# Minibinder variants against a Trichoderma EthD domain-containing protein

The target was an EthD domain-containing protein from Trichoderma.

Target sequence: MASNVTVLYNQPAEGEYFNMDYYISTHMPLVNKQWGPFGLKSWQVIKFGPDAAFYGGVLMTWEKPEDAVNIMTAEVSKPVFEDVPNFTNLKPILLPSSILSSWEQ

Starting binder: SLLAEAKKLLSEIRGMSIPDALRKLFDLVFDYFYNVKEETEESKEILRTIIQALEELKEMIRKANQ

This is the structural model for those sequences.
């Protein structure tokens, strides 16, 4: 059964930043390179409106629940985590989940 | 310290829900790679402790899927 991991970022306050163009154009391609071979199936970068509780982030789908867990400490993940300061000084909020029901037209 | 945080998680992880354990483990892994810039005996111990917690989490996930 596929699993979902959502990464969210809070709305930036004074002194905080999130560079969405870098995230999409540079960081997510790096994620594809490093994690794609290890069970990352898909992702969707999302942005909320300015009044929402969160700024945005990414919805990731993994082939197996253990894939995201296994990759966490792998050497291939180091460049992904080290790249975070290049687009934000916010701490990512990781939200793992199980897909309980879905529909697709 | 990051070592103290990793050891605390390892000692507590079996009593946590899988989502909470995964979130806390991710925080440690992120903090390790974000902050640790050179290999030292302490950083090796931090990583070993994080890997031990990861192995516990994997076992918790395996049992939950039985």
């Amino acid at each position: 059964m596929a699993s979902n991991v959502t990464v969210l970022y809070n709305q930036p306050a004074e002194g905080e930043y999130f560079n969405m163009d870098y995230y999409i154009s540079t960081h997510m391609p790096l994620v594809n390179k490093q994690w794609g071979p290890f069970g990352l199936k898909s992702w969707q970068v999302i942005k909320f409106g300015p009044d929402a509780a969160f700024y945005g982030g990414v919805l990731m789908t993994w082939e197996k629940p253990e894939d995201a867990v296994n990759i966490m400490t792998a050497e291939v993940s180091k460049p992904v985590f080290e790249d975070v300061p290049n687009f934000t000084n916010l701490k990512p909020i990781l939200l793992p989940s199980s897909i309980l029901s879905s529909w697709e037209q | 310290s990051l070592l103290a945080e990793a050891k605390k998680l390892l000692s507590e992880i079996r009593g946590m829900s899988i989502p909470d354990a995964l979130r806390k483990l991710f925080d440690l892994v992120f903090d390790y790679f974000y902050n640790v810039k050179e290999e030292t005996e302490e950083s090796k111990e931090i990583l070993r402790t994080i890997i031990q917690a990861l192995e516990e989490l994997k076992e918790m996930i395996r049992k939950a899927n039985q």

All structures and binding outcomes here are computed predictions, with no measurements behind them.

## K58R and I61L

In the binder's third helix, Lys58 lay against target Val69 and hydrogen-bonded to Asn70, while Ile61 only grazed Val69. Changing them to arginine and leucine was predicted to be harmless, without benefit. Arg58 kept the hydrogen bond but left Val69, and Leu61 met target Glu66 and Val69. These conservative changes seemed only to redistribute contacts, and neither was kept.

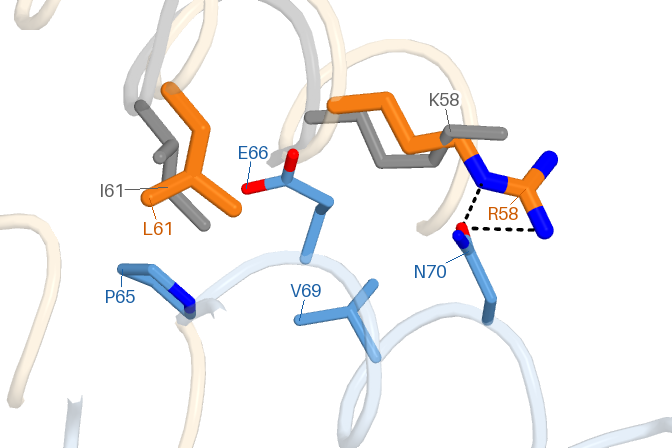
K58R and I61L, with old side chains in gray, new ones in orange, and target Pro65, Glu66, Val69 and Asn70 in blue. Only one of the repeated predictions is pictured each time, with dashes for its possible hydrogen bonds; only those that persist from model to model count as bonds in the text.

## L25F and I61L

This variant paired I61L with phenylalanine in place of Leu25, a second-helix residue resting on target Met72. The predicted effect was neutral, so the starting design stood. Phe25 touched target Val69 instead, and Leu61 made little contact. Binder Phe26 gained target Val5, Ala68 and Val69 but lost Phe81 and Pro92, suggesting an even trade in packing.

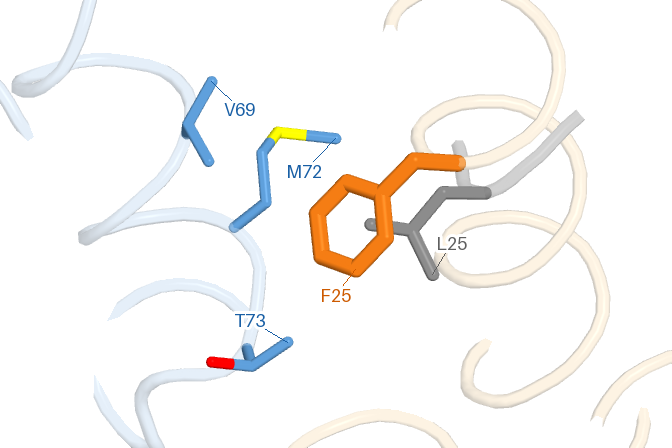
L25F beside target Val69, Met72 and Thr73.

## F26D and F30L

Two rings in the binder's second helix were replaced: Phe26, which touched target Met72, Phe81, Pro92 and Leu94, and Phe30, which touched Val84, Lys91 and Pro92. The pair was predicted to be very harmful and was dropped. No reliable pose emerged. Burying aspartate's charge among nonpolar residues was a plausible cause, though its effect could not be separated from that of Leu30.

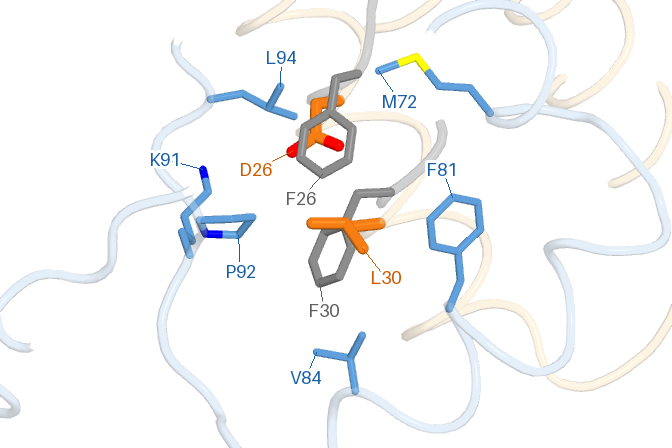
F26D and F30L with target Met72, Phe81, Val84, Lys91, Pro92 and Leu94.

## L22V and D27S

Also in the second helix, binder Leu22 contacted target Met72 and Pro96, and Asp27 lay against target Lys91. Valine and serine at these positions were predicted to be harmless but no improvement, and were not retained. Val22 exchanged Met72 for Val69, while Ser27 hydrogen-bonded to Lys91. The bond between binder Lys58 and target Asn70 disappeared, so gains and losses may have balanced.

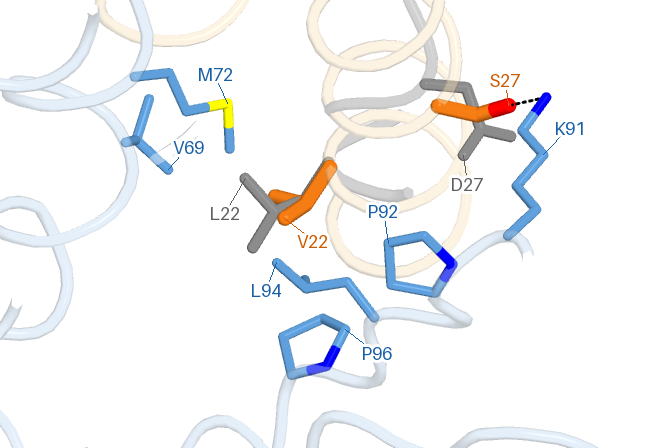
L22V and D27S near target Val69, Met72, Lys91 and Pro96.

## L22F and R23Q

Binder Leu22, against target Met72 and Pro96, became phenylalanine, and Arg23, which scarcely reached target Leu94, became glutamine. The predicted effect was positive, making this the best design so far.

Phe22 spanned target Val5, Val69, Met72, Leu94 and Pro96, and Gln23 hydrogen-bonded to the backbone of target Pro92 and Leu94. The ring probably filled the nonpolar space between the target's helix and strand more fully, while the amide suited the exposed backbone beside it. Either could have supplied the gain, which came despite the loss of a salt bridge between binder Asp31 and target Lys91.

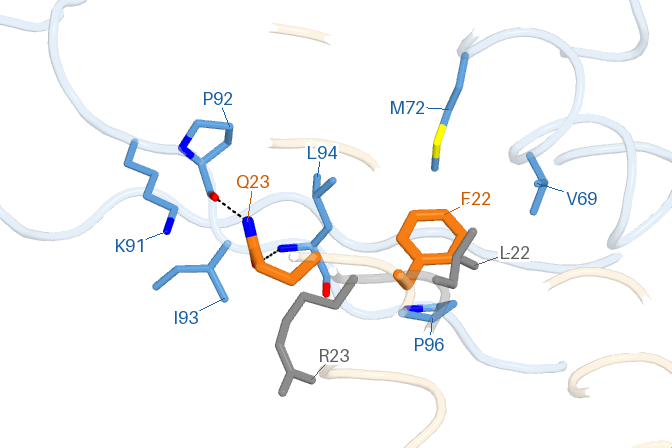
L22F and R23Q among target Val69, Met72, Pro92, Leu94 and Pro96.

## K37Y and I61S

On that new background, tyrosine replaced Lys37, a binder loop residue salt-bridged to target Glu82, and serine replaced Ile61, which brushed target Pro65 and Val69. Together they were predicted to be harmful and were set aside. The complex could not be modelled with confidence. Removing the positive charge opposite Glu82 may have mattered, as may losing a nonpolar side chain from the third helix.

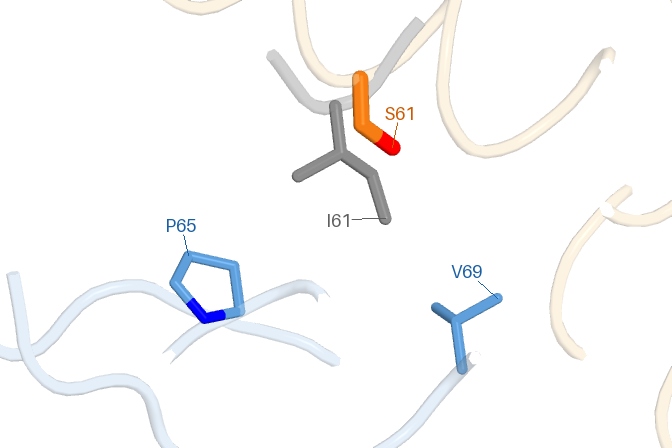
I61S next to target Pro65 and Val69.

## V29Q and F30M

In the binder's second helix, Val29 sat against target Met72 and Phe81, and Phe30 against Phe81 and Val84. Substituting glutamine and methionine was predicted to be very helpful. This variant, which also carried L22F and R23Q, became the best design so far.

Gln29 hydrogen-bonded to the backbone of target Met72 and lay along Met72 and Thr73, while Met30 touched target Phe81. Nearby, binder Tyr34 gained a hydrogen bond to the Phe81 backbone, Phe33 reached target Glu82, and Phe22 reached target Ala68. Flexible methionine may have let the helix settle around Phe81 while glutamine added a polar anchor, but neither change was tested alone.

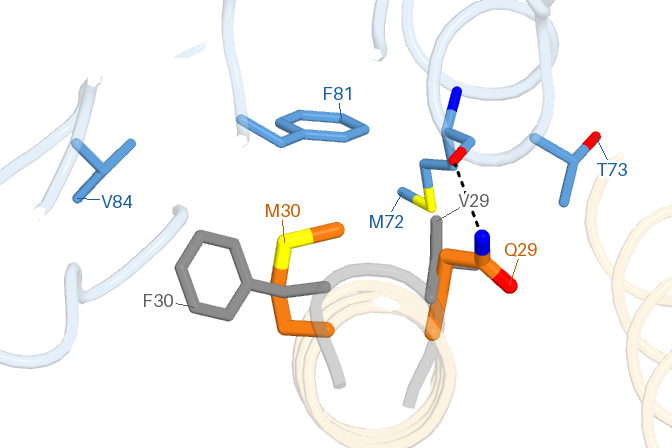
V29Q and F30M with target Met72, Thr73, Phe81 and Val84.

## Q29S and I51K

Binder Gln29, bonded to the target's Met72 backbone, was shortened to serine, and Ile51, a third-helix residue with no stable target contact, became lysine. The predicted effect was negative, and both were discarded. Ser29 still touched Met72 but made no hydrogen bond, and Lys51 met target Thr73. The cost could have come from the missing bond or from putting a charge where isoleucine had supported the binder's own packing.

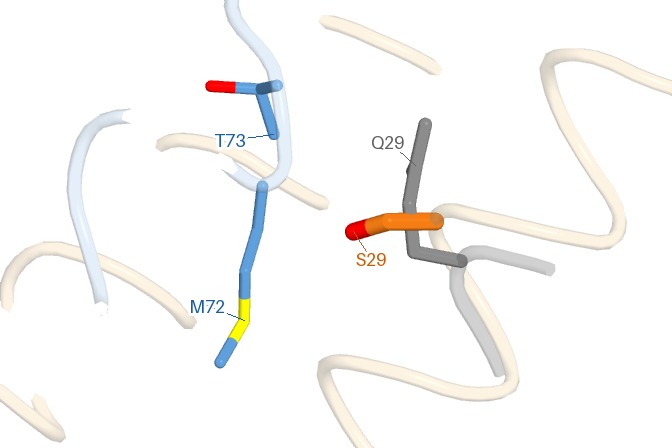
Q29S beside target Met72 and Thr73.

## Y34R and I51K

Here I51K accompanied arginine in place of binder Tyr34, which lay against target Phe81 and bonded to its backbone. This combination was predicted to be very harmful and was not kept. Arg34 had no lasting target contact, and Lys51 again touched target Thr73. Losing the tyrosine's hold at the end of the second helix may have added to a cost from the lysine.

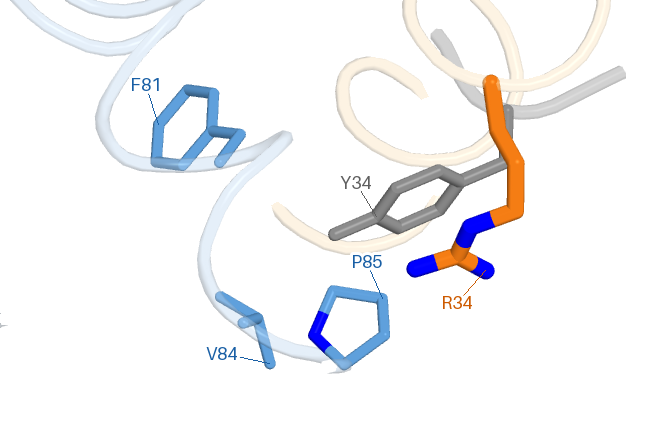
Y34R near target Phe81, Val84 and Pro85.

## I50L and I51K

Adjacent isoleucines in the binder's third helix were changed: Ile50, which skimmed target Thr73, and Ile51, which had no steady partner on the target. The predicted effect was strongly negative, so both isoleucines stayed.

Leu50 remained marginal, while Lys51 gained a hydrogen bond to the Thr73 backbone. Binder Phe22, Phe33 and Tyr34 lost packing against target Ala68, Glu82 and Phe81, respectively. The local contacts did not explain so large a penalty. Possibly the isoleucines helped hold the binder's helices in position.

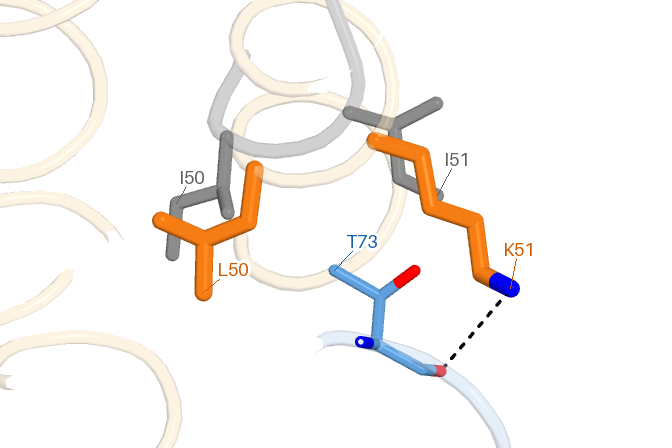
I50L and I51K alongside target Thr73.

## Q29S and Y34R

This variant replaced both binder Gln29 and Tyr34, the side chains bonded to the backbone of target Met72 and Phe81. It was predicted to be harmless, though it did not displace the best design so far.

Both bonds were lost, but Ser29 stayed on Met72 and Arg34 lay against target Phe81 and Pro85. Binder Phe33 gained contacts with target Thr73 and Glu75 and a backbone hydrogen bond to Lys78, which may have compensated. Neither original bond appeared indispensable.

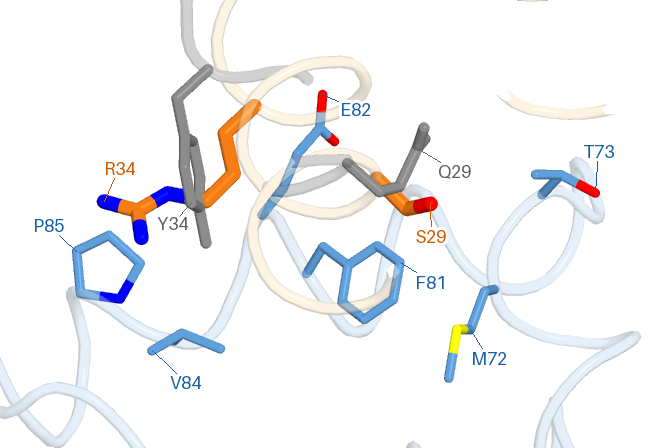
Q29S and Y34R with target Met72, Thr73, Phe81 and Pro85.

## Y34R and I50L

Arginine again replaced binder Tyr34 at target Phe81, now alongside leucine for Ile50 at the fringe of target Thr73. The pair was predicted to be very harmful and was left behind. Arg34 touched target Phe81 and Pro85 without the backbone bond, and Leu50 hardly engaged the target. Since the same arginine contacts had been tolerated with Ser29, suspicion fell partly on Leu50, whose different branching might have disturbed the binder's core.

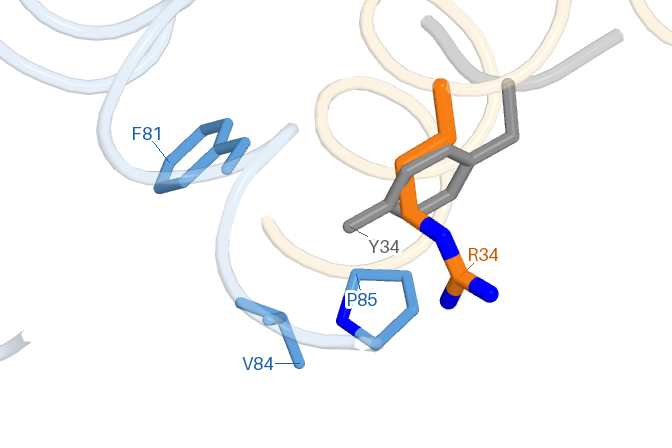
Y34R beside target Phe81, Val84 and Pro85.

## Q29S and L54A

Two binder side chains were shortened: Gln29, on target Met72 and Thr73, and third-helix Leu54, on Val69 and Thr73. The predicted effect was neutral, and neither change was adopted. Ser29 retained contact with Met72, while Ala54 fell almost out of reach. Binder Tyr34 shifted from target Phe81 to Pro85, losing its hydrogen bond. Binder Phe33 and Ile51 picked up target Thr73, perhaps covering for the smaller residues.

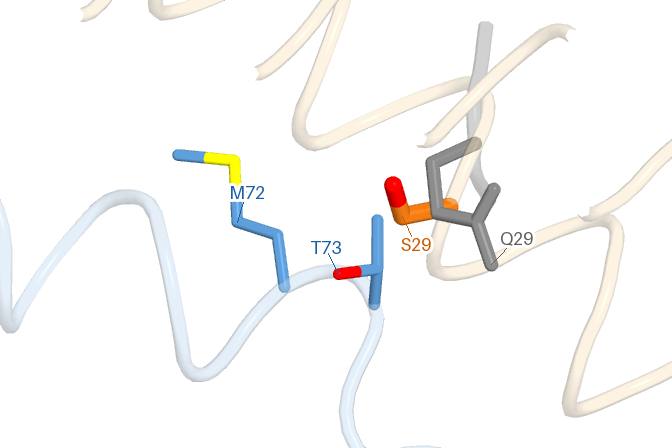
Q29S with target Met72 and Thr73.

## Y34R and L54A

Binder Tyr34, on target Phe81, and Leu54, on target Val69 and Thr73, were replaced together. These changes were predicted to be harmful and were not carried forward. Arg34 only grazed target Pro85, and Ala54 made faint contact, although binder Ile51 again reached Thr73. Each change had been tolerated with Ser29, so the penalty seemed to depend on context, perhaps through loosening both helices at once.

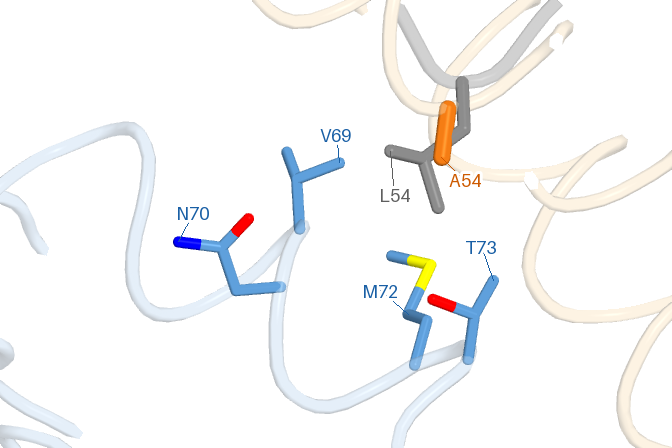
L54A near target Val69, Asn70, Met72 and Thr73.

## M30F and Y34R

Binder Met30 and Tyr34 both contacted target Phe81. Restoring phenylalanine at the first and placing arginine at the second had a strongly negative predicted effect, and the variant was dropped. Phe30 touched target Phe81 and Val84, but Arg34 scarcely met the target, and binder Lys58 and Ile61 lost target Glu66 and Pro65. This was consistent with methionine fitting better at position 30, although Y34R could have accounted for the loss.

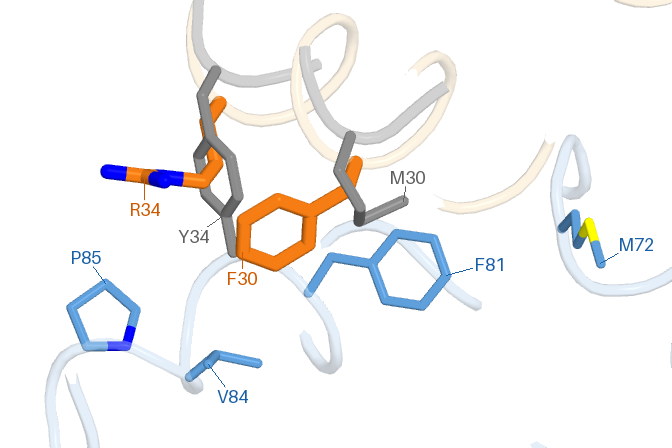
M30F and Y34R among target Met72, Phe81, Val84 and Pro85.

## F22M and Y34L

Methionine replaced binder Phe22, which contacted target Val5, Ala68, Val69, Met72, Leu94 and Pro96, and leucine replaced Tyr34 at target Phe81. The variant was predicted to be very harmful, so both rings were retained. Met22 reached only Met72 and Pro96, while Leu34 lay against target Glu82 and Pro85 with no hydroxyl to bond to the backbone. Poorer filling at position 22 was a likely contributor.

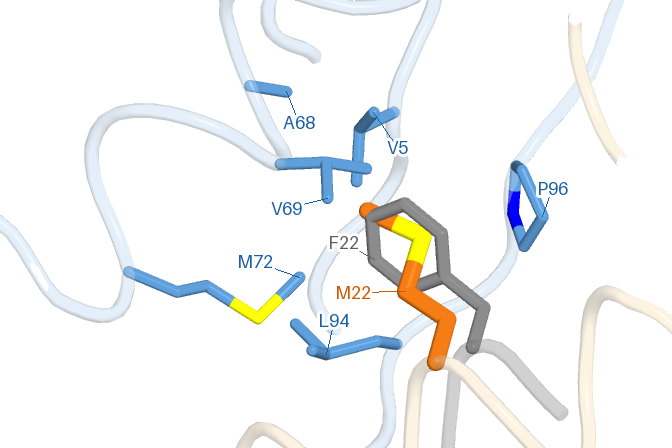
F22M with target Val5, Ala68, Val69, Met72, Leu94 and Pro96.

## F22M and Q23F

The same change at binder Phe22 was combined with phenylalanine for Gln23, which hydrogen-bonded to the backbone of target Pro92 and Leu94. The predicted effect was strongly negative, and neither was kept. Met22 touched only target Val69 and Pro96. Phe23 rested on target Leu95 and Pro96 but could not replace the amide's bonds, and binder Tyr34 lost its hold on target Phe81. Reduced packing and lost hydrogen bonds plausibly shared the blame.

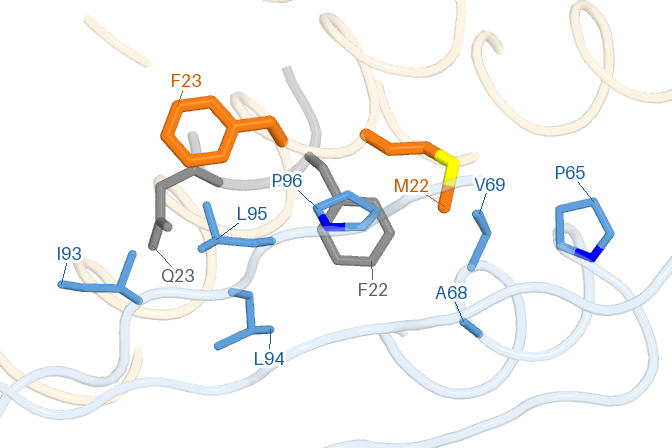
F22M and Q23F near target Ala68, Val69, Leu94, Leu95 and Pro96.

## The final design: L22F, R23Q, V29Q and F30M

The best design overall carried these four changes. It was predicted to be far better than the start, and its interface was modelled with confidence.

Final binder: SLLAEAKKLLSEIRGMSIPDAFQKLFDLQMDYFYNVKEETEESKEILRTIIQALEELKEMIRKANQ

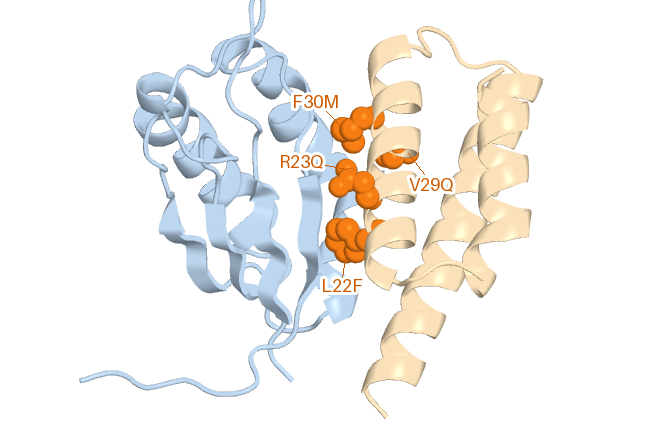
The final complex, with the target in pale blue, the binder in pale orange, and the L22F, R23Q, V29Q and F30M side chains as orange spheres.

## What this target wants from a binder

The predictions favored a largely nonpolar second helix with hydrogen bonds to the target's backbone. At binder position 22, that meant an aromatic ring reaching from target Val69 and Met72 across to Val5, Leu94 and Pro96. At 23, it meant an amide for the backbone of target Pro92 and Leu94. Binder Leu25 and Phe26 covered target Met72, while flexible Met30 and aromatic Phe33 and Tyr34 surrounded target Phe81. Binder Gln29 and Tyr34 added backbone bonds, although variants with Ser29 could lose both without a predicted cost.

The third helix supplied nonpolar Leu54, Leu57 and Ile61 along target Pro65, Val69 and Thr73, with Lys58 bonding to target Asn70. Alanine at 54, arginine at 58 and leucine at 61 were each tolerated in at least one setting.

The predictions argued against aspartate at binder position 26, methionine at 22, phenylalanine at 23, and replacing Lys37 and Ile61 together. Every variant that altered Ile50 or Ile51 fared worse despite their sparse target contacts, as did most that replaced Tyr34. Because all changes came in pairs, these preferences for individual positions remain inferences.